# Side-chain recognition between an antibody Fv and a bacterial glutathione S-transferase domain protein

The target was a bacterial glutathione S-transferase domain protein, possibly one domain of a longer chain. The binder was an antibody Fv with a heavy chain (HC) and a light chain (LC), each numbered sequentially. All structures were computed, and every change in binding reflects a prediction about the interface rather than a measurement.

Target: MDEPIYKILADAAYEAAKSEGRFLGTSDDLRDGFIHFSAGHQVAETLAKHYAGQEDLVLLAIDPNRLGEALKWEESRGGDLFPHLYAPLDLDAIVAEAPLDLDDDNRHILPEGIA

Starting design: VH: EVKLHQSGAELVNPGASVKISCKAPGYTSNGGLSEWVKQRPGHGLEWIGEIWPNVDDTNYNEKFKDKATFTADTSSNTAYMQLSSLTSDDSAVYYCAKQVFIYWGQGTTVTVSS VL: DIELTQSPSSMYASLGERVTITCKASQDIYGLVNWFQQKPGKSPKTLIYHSDELLDGVPSRFSGSGSGQDYSLIISSLEFEDMGIYYCLQYMSKPSTFGGGTKLELK

This is the structural model for those sequences.
């Protein structure tokens, strides 16, 4: 099985997506014209750079094999490849979710197995 | 400045068809959502529907599903809307938009003659 | 369909005045709302997306706020070039729908 890719999302945005049955993206995704995901090894840096200290977040694990040709791995600033989805996210592609609580140092606690 | 470029005004006979193009600049998302909107004086704005070009997925407002057909050419970053079986009620300004209404075209006026 | 009710439908305001335009949705839209301006004979121009995100190139006197069903567009100090019609639109649910517009005229 291919490794999951991940989306960090506010609880309220996830509730909106569940109510509609699909997710169009965060404000950054809308501005850029595609949904940004992280590979497992990219999650910690994404949290530190873009979500530091934020509460009420959820981590979604996504099966990349359910996303089809609209999923593209593209170079970002820094030279690494990141998964980008040029379509709405169908909620059927979500295989797991976990809350992203803060520890005593105001850092998000990651589920085990995500480095 | 980001502007979508639409094809020019159309004057057509009832019963005819018209195809409106909407070309986005290369720096916009070339596979992202394209939307279409109708505006008539005194009738406000109406969402006609949308197309996701990378997956060729279309969604139509029920009011327009027998009127409008969307296609796209991702190689040229161009979306198209064909309006068929035109009547005077179809006379309007039609706008394209992109990336969930962040960018708009200049509009295409369609006038259906009597 | 989600209905959007804008208030007021029209208004007069003086240069330098703070202007607030409201948009009320018939159900929770989770901030999935944009604001755009349209001048006579011109195409729409998006000002605010995702309830409160200012689009690049839009003057900082424009801001958006709100949550749930209640959203606002604010112009902190009205300028002559701000005359026109302002619309909210929602993309929470299909079909996307538009407010009725607010015509802003110089006093």
């Amino acid at each position: 099985m291919d490794e999951p890719i991940y989306k960090i999302l506010a609880d309220a945005a996830y509730e909106a997506a569940k109510s509609e049955g699909r997710f169009l993206g965060t404000s950054d995704d809308l501005r850029d014209g595609f949904i940004h995901f992280s590979a497992g090894h990219q999650v910690a840096e994404t949290l530190a750079k873009h979500y530091a200290g934020q509460e009420d977040l959820v981590l979604l694990a996504i099966d990349p094999n359910r996303l089809g040709e609209a999923l593209k791995w593209e170079e970002s600033r820094g030279g690494d490849l990141f998964p980008h989805l040029y379509a709405p996210l169908d909620l059927d592609a979500i295989v797991a979710e976990a809350p992203l609580d803060l520890d005593d140092d105001n850092r998000h606690i990651l589920p085990e197995g995500i480095a | 400045e980001v502007k979508l470029h639409q094809s020019g005004a159309e004057l057509v006979n009832p019963g005819a068809s018209v195809k409106i193009s909407c070309k986005a600049p290369g720096y916009t998302s070339n596979g992202g959502l394209s939307e279409w909107v109708k505006q008539r004086p005194g009738h406000g704005l109406e969402w006609i529907g949308e197309i996701w070009p990378n997956v060729d997925d279309t969604n139509y407002n029920e009011k327009f599903k027998d009127k409008a057909t969307f296609t796209a050419d991702t190689s040229s970053n161009t979306a198209y809307m064909q309006l068929s079986s035109l009547t005077s009620d179809d006379s309007a300004v039609y706008y394209c938009a992109k990336q969930v209404f962040i960018y708009w075209g200049q509009g295409t006026t369609v006038t259906v003659s009597s | 369909d989600i209905e959007l009710t804008q208030s007021p439908s029209s208004m007069y305001a003086s240069l330098g005045e703070r202007v607030t335009i409201t948009c009320k949705a018939s159900q929770d839209i989770y901030g999935l709302v944009n604001w755009f301006q349209q001048k006579p004979g011109k195409s729409p121009k998006t000002l605010i997306y995702h309830s409160d995100e200012l689009l690049d190139g839009v003057p900082s006197r424009f801001s958006g706020s709100g949550s749930g069903q209640d959203y606002s567009l604010i112009i902190s100090s009205l300028e002559f070039e701000d005359m026109g019609i302002y619309y909210c639109l929602q993309y929470m649910s299909k079909p996307s729908t538009f407010g009725g517009g607010t015509k802003l005229e110089l006093k």

Binder residues carry HC or LC, and residues without a prefix belong to the target. In the starting model, HC Trp52 lay against Leu24, Tyr86, Ala87 and Pro88, flanked by HC Asn54 and HC Val55. HC Val100, HC Ile102 and LC Tyr91 gathered around helical Leu30. HC Ser29 and HC Gln99 hydrogen-bonded to the backbones of Gly33 and Arg31, respectively. LC Tyr49, LC His50 and LC Glu53 met Ser27, while LC Tyr30 and LC Met92 rested on the helix carrying Ala16.

## HC p.Ser29His + LC p.Tyr30His

This design underperformed the starting design in silico. In CDR-H1, HC His29 gave up serine's hydrogen bond to Gly33 for contact with Phe34 and a hydrogen bond to Tyr86. In CDR-L1, LC His30 kept Ala16 but lost Glu15, and LC Met92 left Ala16. The new contacts apparently did not repay those surrendered.

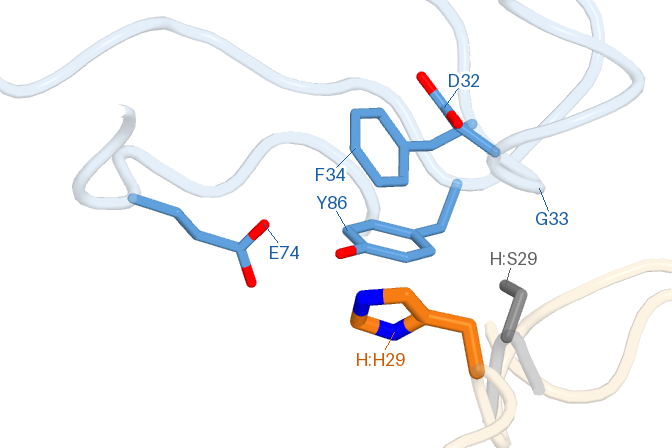
HC p.Ser29His near target Gly33, Phe34 and Tyr86, with the old side chain gray, the new one orange and target residues blue. Only one of the repeated predictions is pictured each time, with dashes for its possible hydrogen bonds; the text goes by what most predictions agree on, which may be fewer bonds.

## HC p.Gly31Asp + HC p.Ile102Tyr + LC p.Tyr30Phe

Predicted binding was essentially unchanged, and the starting design was kept. HC Asp31 formed a salt bridge with Lys72, HC Tyr102 touched Arg31 instead of Leu30, and LC Phe30 lost Glu15. Salt bridges also appeared at Arg22 and Arg31, but LC Glu53 approached the like-charged Asp28 and HC Ser29 released Gly33. Gains and losses may have cancelled.

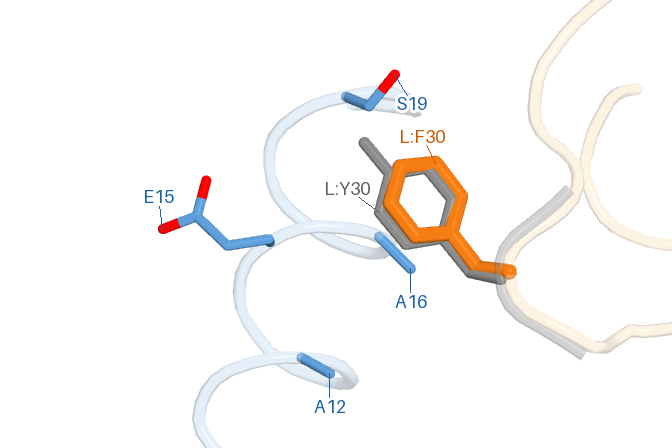
LC p.Tyr30Phe beside target Glu15 and Ala16.

## HC p.Gly31Asp + HC p.Gly32Ser + HC p.Trp52Arg

These replacements were predicted to destabilize the complex severely. The binder could not be placed reliably, so its new contacts were unknown. Arginine probably substituted poorly for the broad CDR-H2 indole that had covered Leu24 and Pro88. Replacing both glycines, which had only grazed the target, may also have constrained CDR-H1.

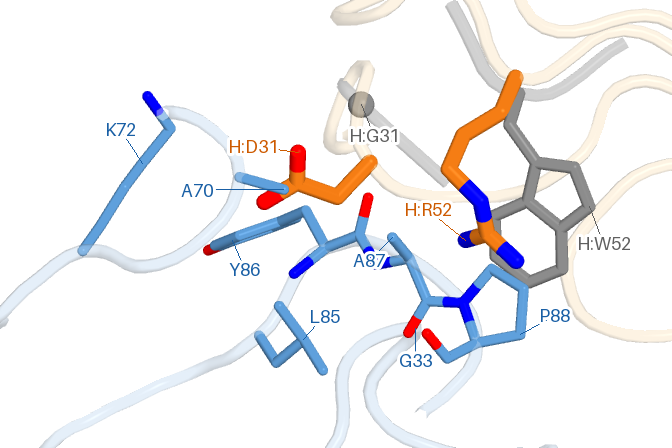
HC p.Trp52Arg and HC p.Gly31Asp, overlaid on the earlier pose near target Lys72, Tyr86, Ala87 and Pro88.

## HC p.Val55Gly + LC p.Tyr49Ser + LC p.His50Gln

This combination was computed to be highly unfavorable, and its binding geometry was uncertain. HC Val55 had touched Ala87, framework LC Tyr49 had covered Ser27 and Arg31, and LC His50 had met Ser27. Removing a branched side chain and two rings plausibly stripped away too much contact surface.

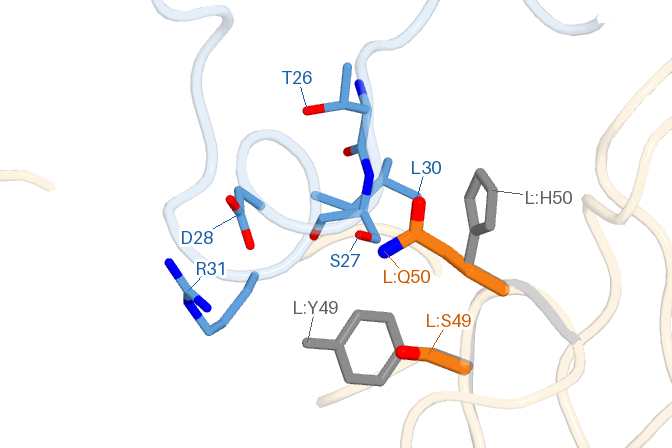
LC p.His50Gln and LC p.Tyr49Ser, overlaid on the earlier pose near target Ser27 and Arg31.

## LC p.Glu53Leu + LC p.Ser93Gln

The pair was expected to hurt binding greatly, and no dependable arrangement emerged. Leucine could not reproduce the hydrogen bond from LC Glu53 in CDR-L2 to Ser27, a possible cause. LC Ser93 had only brushed Glu20, though its replacement may have contributed.

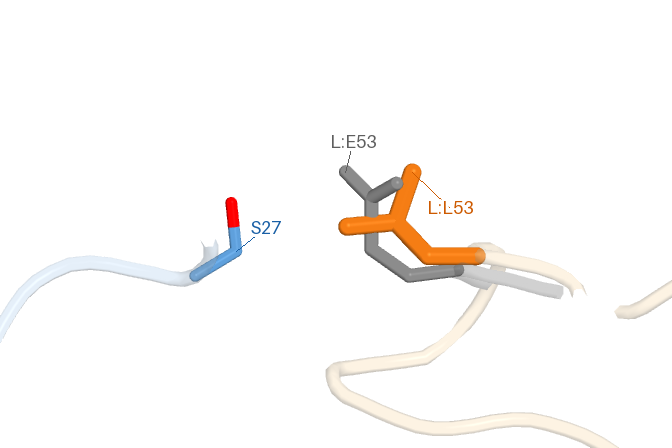
LC p.Glu53Leu beside target Ser27.

## HC p.Ser29Ile + LC p.Met92Phe

The design underperformed in silico, again without a trustworthy placement. HC Ile29 lacked serine's hydroxyl beside Gly33. In CDR-L3, LC Phe92 put a rigid ring where flexible methionine had met Ala16. Either change could have spoiled the fit.

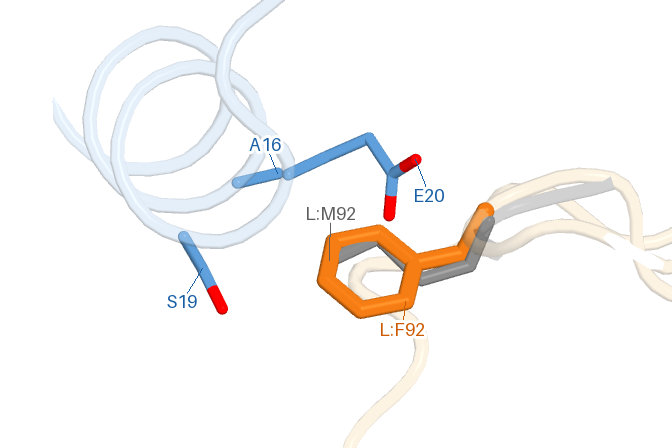
LC p.Met92Phe, overlaid on the earlier pose near target Ala16, Ser19 and Glu20.

## HC p.Ser29Tyr + HC p.Asn54Trp + LC p.Tyr91Thr

Marked destabilization was predicted, with the orientation unresolved. Large rings replaced small polar residues beside Gly33 and Tyr86, while LC Thr91 removed a ring from Leu30. Crowding on one side and lost hydrophobic cover on the other were both plausible.

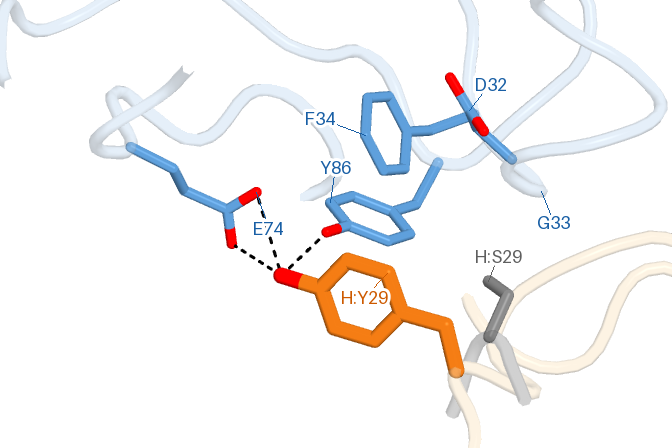
HC p.Ser29Tyr near target Gly33, Phe34 and Tyr86.

## HC p.Asn54Met + LC p.Leu55Glu

This pair outperformed the starting design in silico and became the best design so far. HC Met54 kept asparagine's contact with Tyr86 and also reached Lys72, although HC Ile102 left Leu30. A flexible nonpolar chain may suit an aromatic ring and lysine's hydrocarbon stem. LC position 55 made no persistent contact before or after, but glutamate added negative charge near Arg31.

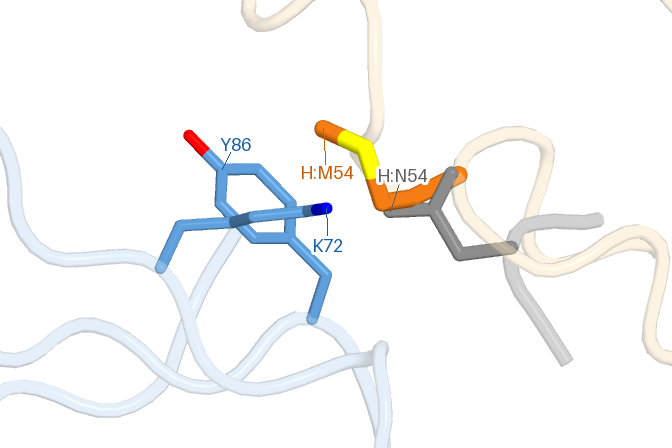
HC p.Asn54Met beside target Lys72 and Tyr86.

## HC p.Asp57Glu + LC p.Met92Leu

Both replacements were carried forward, since together they were predicted to stabilize the complex. HC Asp57 had lacked a lasting partner, whereas HC Glu57, one methylene longer, formed a salt bridge with Arg22. LC Met92 had by now settled against Glu20, and leucine touched both Glu20 and Ala16. These gains apparently outweighed the separation of HC Trp52 from Tyr86.

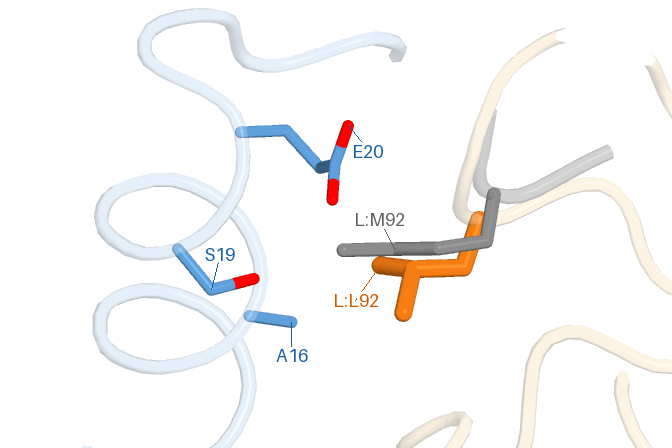
LC p.Met92Leu beside target Ala16, Ser19 and Glu20.

## HC p.Gly31Val + HC p.Glu57Tyr + LC p.Glu55Gln

Against the best design so far, this set was computed to be strongly unfavorable. None of the new side chains engaged the target consistently. The Arg22 salt bridge disappeared, as did the contacts of HC Ser29 with Gly33 and HC Met54 with Lys72, despite gains at Leu30. Removing two acids from near target arginines probably contributed.

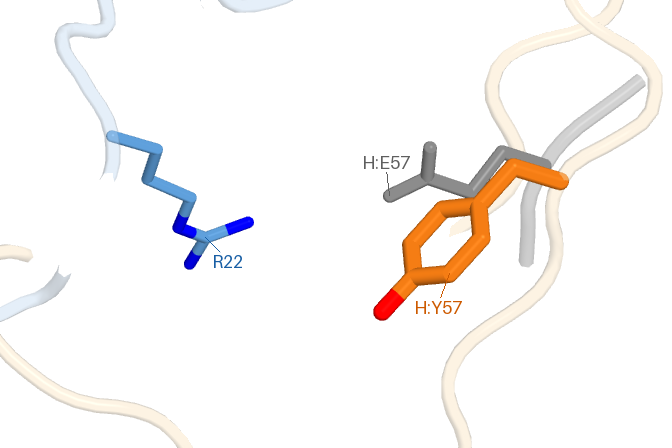
HC p.Glu57Tyr near target Arg22.

## HC p.Ser29Phe + LC p.Tyr30Ser

These replacements were expected to hurt binding. Neither new residue held the target, leaving the former contacts with Gly33, Glu15 and Ala16 unmade. The binder shifted, bringing HC Trp52 to Leu30 while losing contacts with Lys72, Ser27 and Glu20. The original pair may have helped fix its orientation.

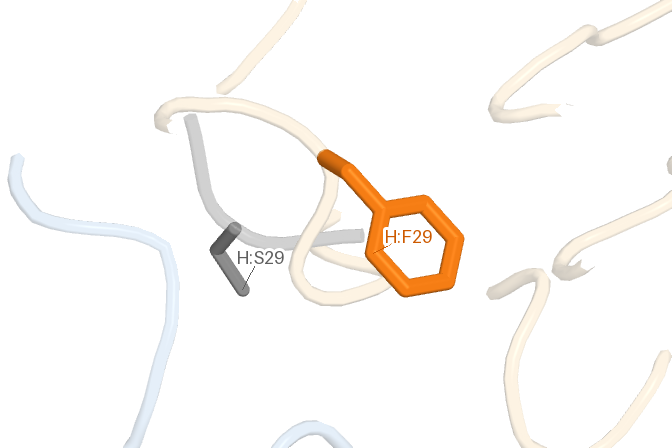
HC p.Ser29Phe, with the old binder overlaid on the new pose and no target residue close enough to draw.

## HC p.Ser29Leu + LC p.Glu55Met + LC p.Leu92Tyr

In silico, this design underperformed by a wide margin. LC Tyr92 hydrogen-bonded to Ser19 and kept Glu20 but lost Ala16. HC Leu29 abandoned Gly33, LC Met55 removed the charge near Arg31, and HC Met54 left Lys72. The new hydrogen bond seemed poor compensation.

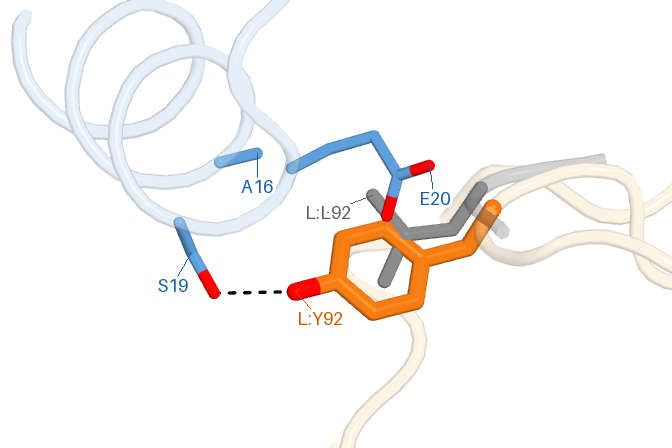
LC p.Leu92Tyr beside target Ala16, Ser19 and Glu20.

## HC p.Leu33Pro + HC p.Thr58Ile + LC p.Gly31Glu

The trio was computed to be favorable and joined the best design so far. None of these positions made sustained target contact before or after. However, HC Gly31 and HC Gly32 gained backbone hydrogen bonds with Gly33, and HC Ile102 reached Arg31, while CDR-H2 lost some contact with Ala70, Lys72 and Ala87. Proline restricts backbone rotation and may have shaped CDR-H1, but its effect was not isolated.

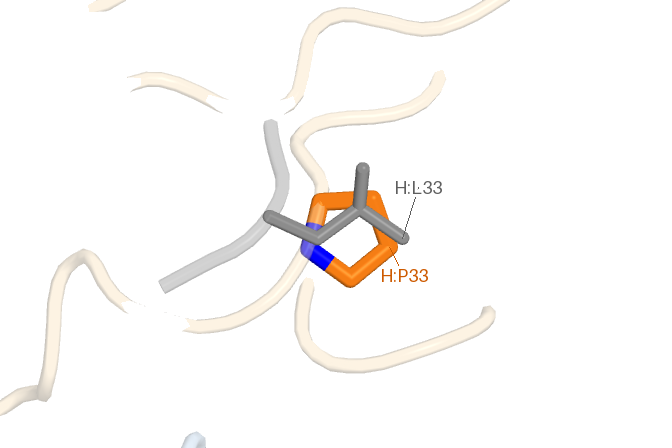
HC p.Leu33Pro, with no target residue close enough to draw.

## HC p.Val55Ile + LC p.Leu92Arg

The complex was predicted to be destabilized. HC Ile55 touched Ala87 as valine had. LC Arg92 formed a salt bridge with Glu20 and a hydrogen bond with Ser19 but lost Ala16, and LC Tyr30 left Glu15. Exposed polar pairs compete with water and may have been worth less than the lost packing.

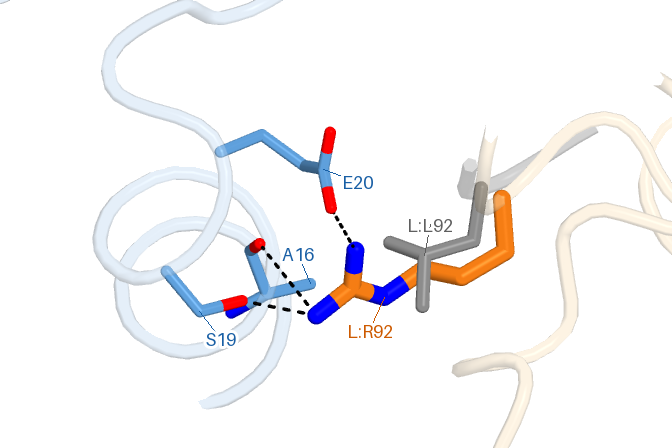
LC p.Leu92Arg beside target Ala16, Ser19 and Glu20.

## HC p.Gln99Asn + HC p.Phe101Ile

This CDR-H3 pair was computed to be roughly neutral and was not retained. HC Gln99 now only skimmed the target, whereas asparagine hydrogen-bonded to the backbones of Leu30 and Arg31. HC position 101 stayed out of regular contact. Further contacts formed at Ala87, Ser27 and the Arg31 backbone, while HC Ile102 lost Arg31. The contacts did not explain the absence of a gain.

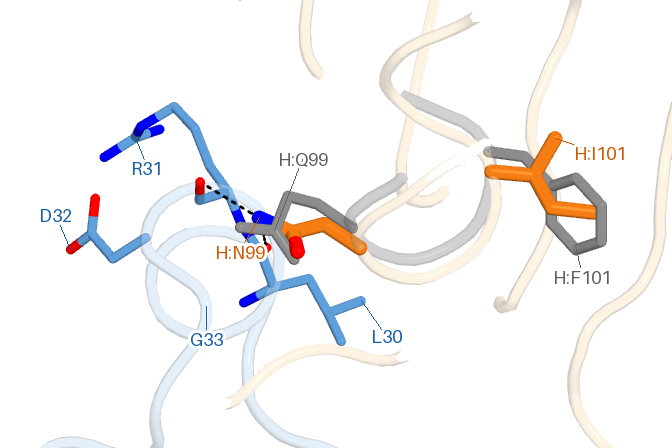
HC p.Gln99Asn and HC p.Phe101Ile near target Leu30, Arg31, Asp32 and Gly33.

## The final design and the target's preferences

The best design overall carried HC p.Leu33Pro + HC p.Asn54Met + HC p.Asp57Glu + HC p.Thr58Ile + LC p.Gly31Glu + LC p.Leu55Glu + LC p.Met92Leu. It far outperformed the starting design in silico, with a confidently modelled interface.

Final design: VH: EVKLHQSGAELVNPGASVKISCKAPGYTSNGGPSEWVKQRPGHGLEWIGEIWPMVDEINYNEKFKDKATFTADTSSNTAYMQLSSLTSDDSAVYYCAKQVFIYWGQGTTVTVSS VL: DIELTQSPSSMYASLGERVTITCKASQDIYELVNWFQQKPGKSPKTLIYHSDELEDGVPSRFSGSGSGQDYSLIISSLEFEDMGIYYCLQYLSKPSTFGGGTKLELK

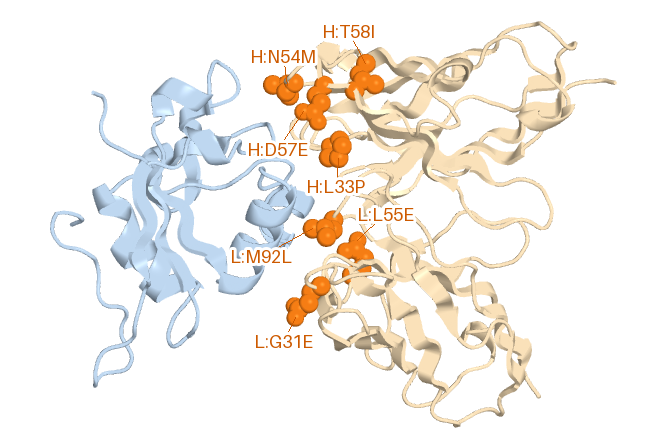
The final complex, with the target pale blue, the binder pale orange and side chains that differ from the start as orange spheres.

Because replacements always came in groups, preferences at single positions remained inferences. The predictions favored a small serine at HC 29 and glycines at HC 31 and 32, hydrogen-bonding to Gly33. They favored nonpolar cover from HC Trp52 over Leu24 and Pro88, HC Met54 over Tyr86, HC Val55 over Ala87, and HC Val100 and LC Tyr91 over Leu30. LC Tyr30 and aliphatic LC Leu92 suited the Ala16 helix, while LC Tyr49 and LC His50 covered Ser27. Acids complemented the arginines, with HC Glu57 pairing with Arg22, and LC Glu55 and LC Asp56 with Arg31.

The predictions disfavored designs with larger residues at HC 29, rings or arginine at LC 92, the interfacial aromatics replaced by polar residues, or the acids at HC 57, LC 53 and LC 55 removed. An added salt bridge or hydrogen bond was no assurance of predicted gain when existing packing was lost.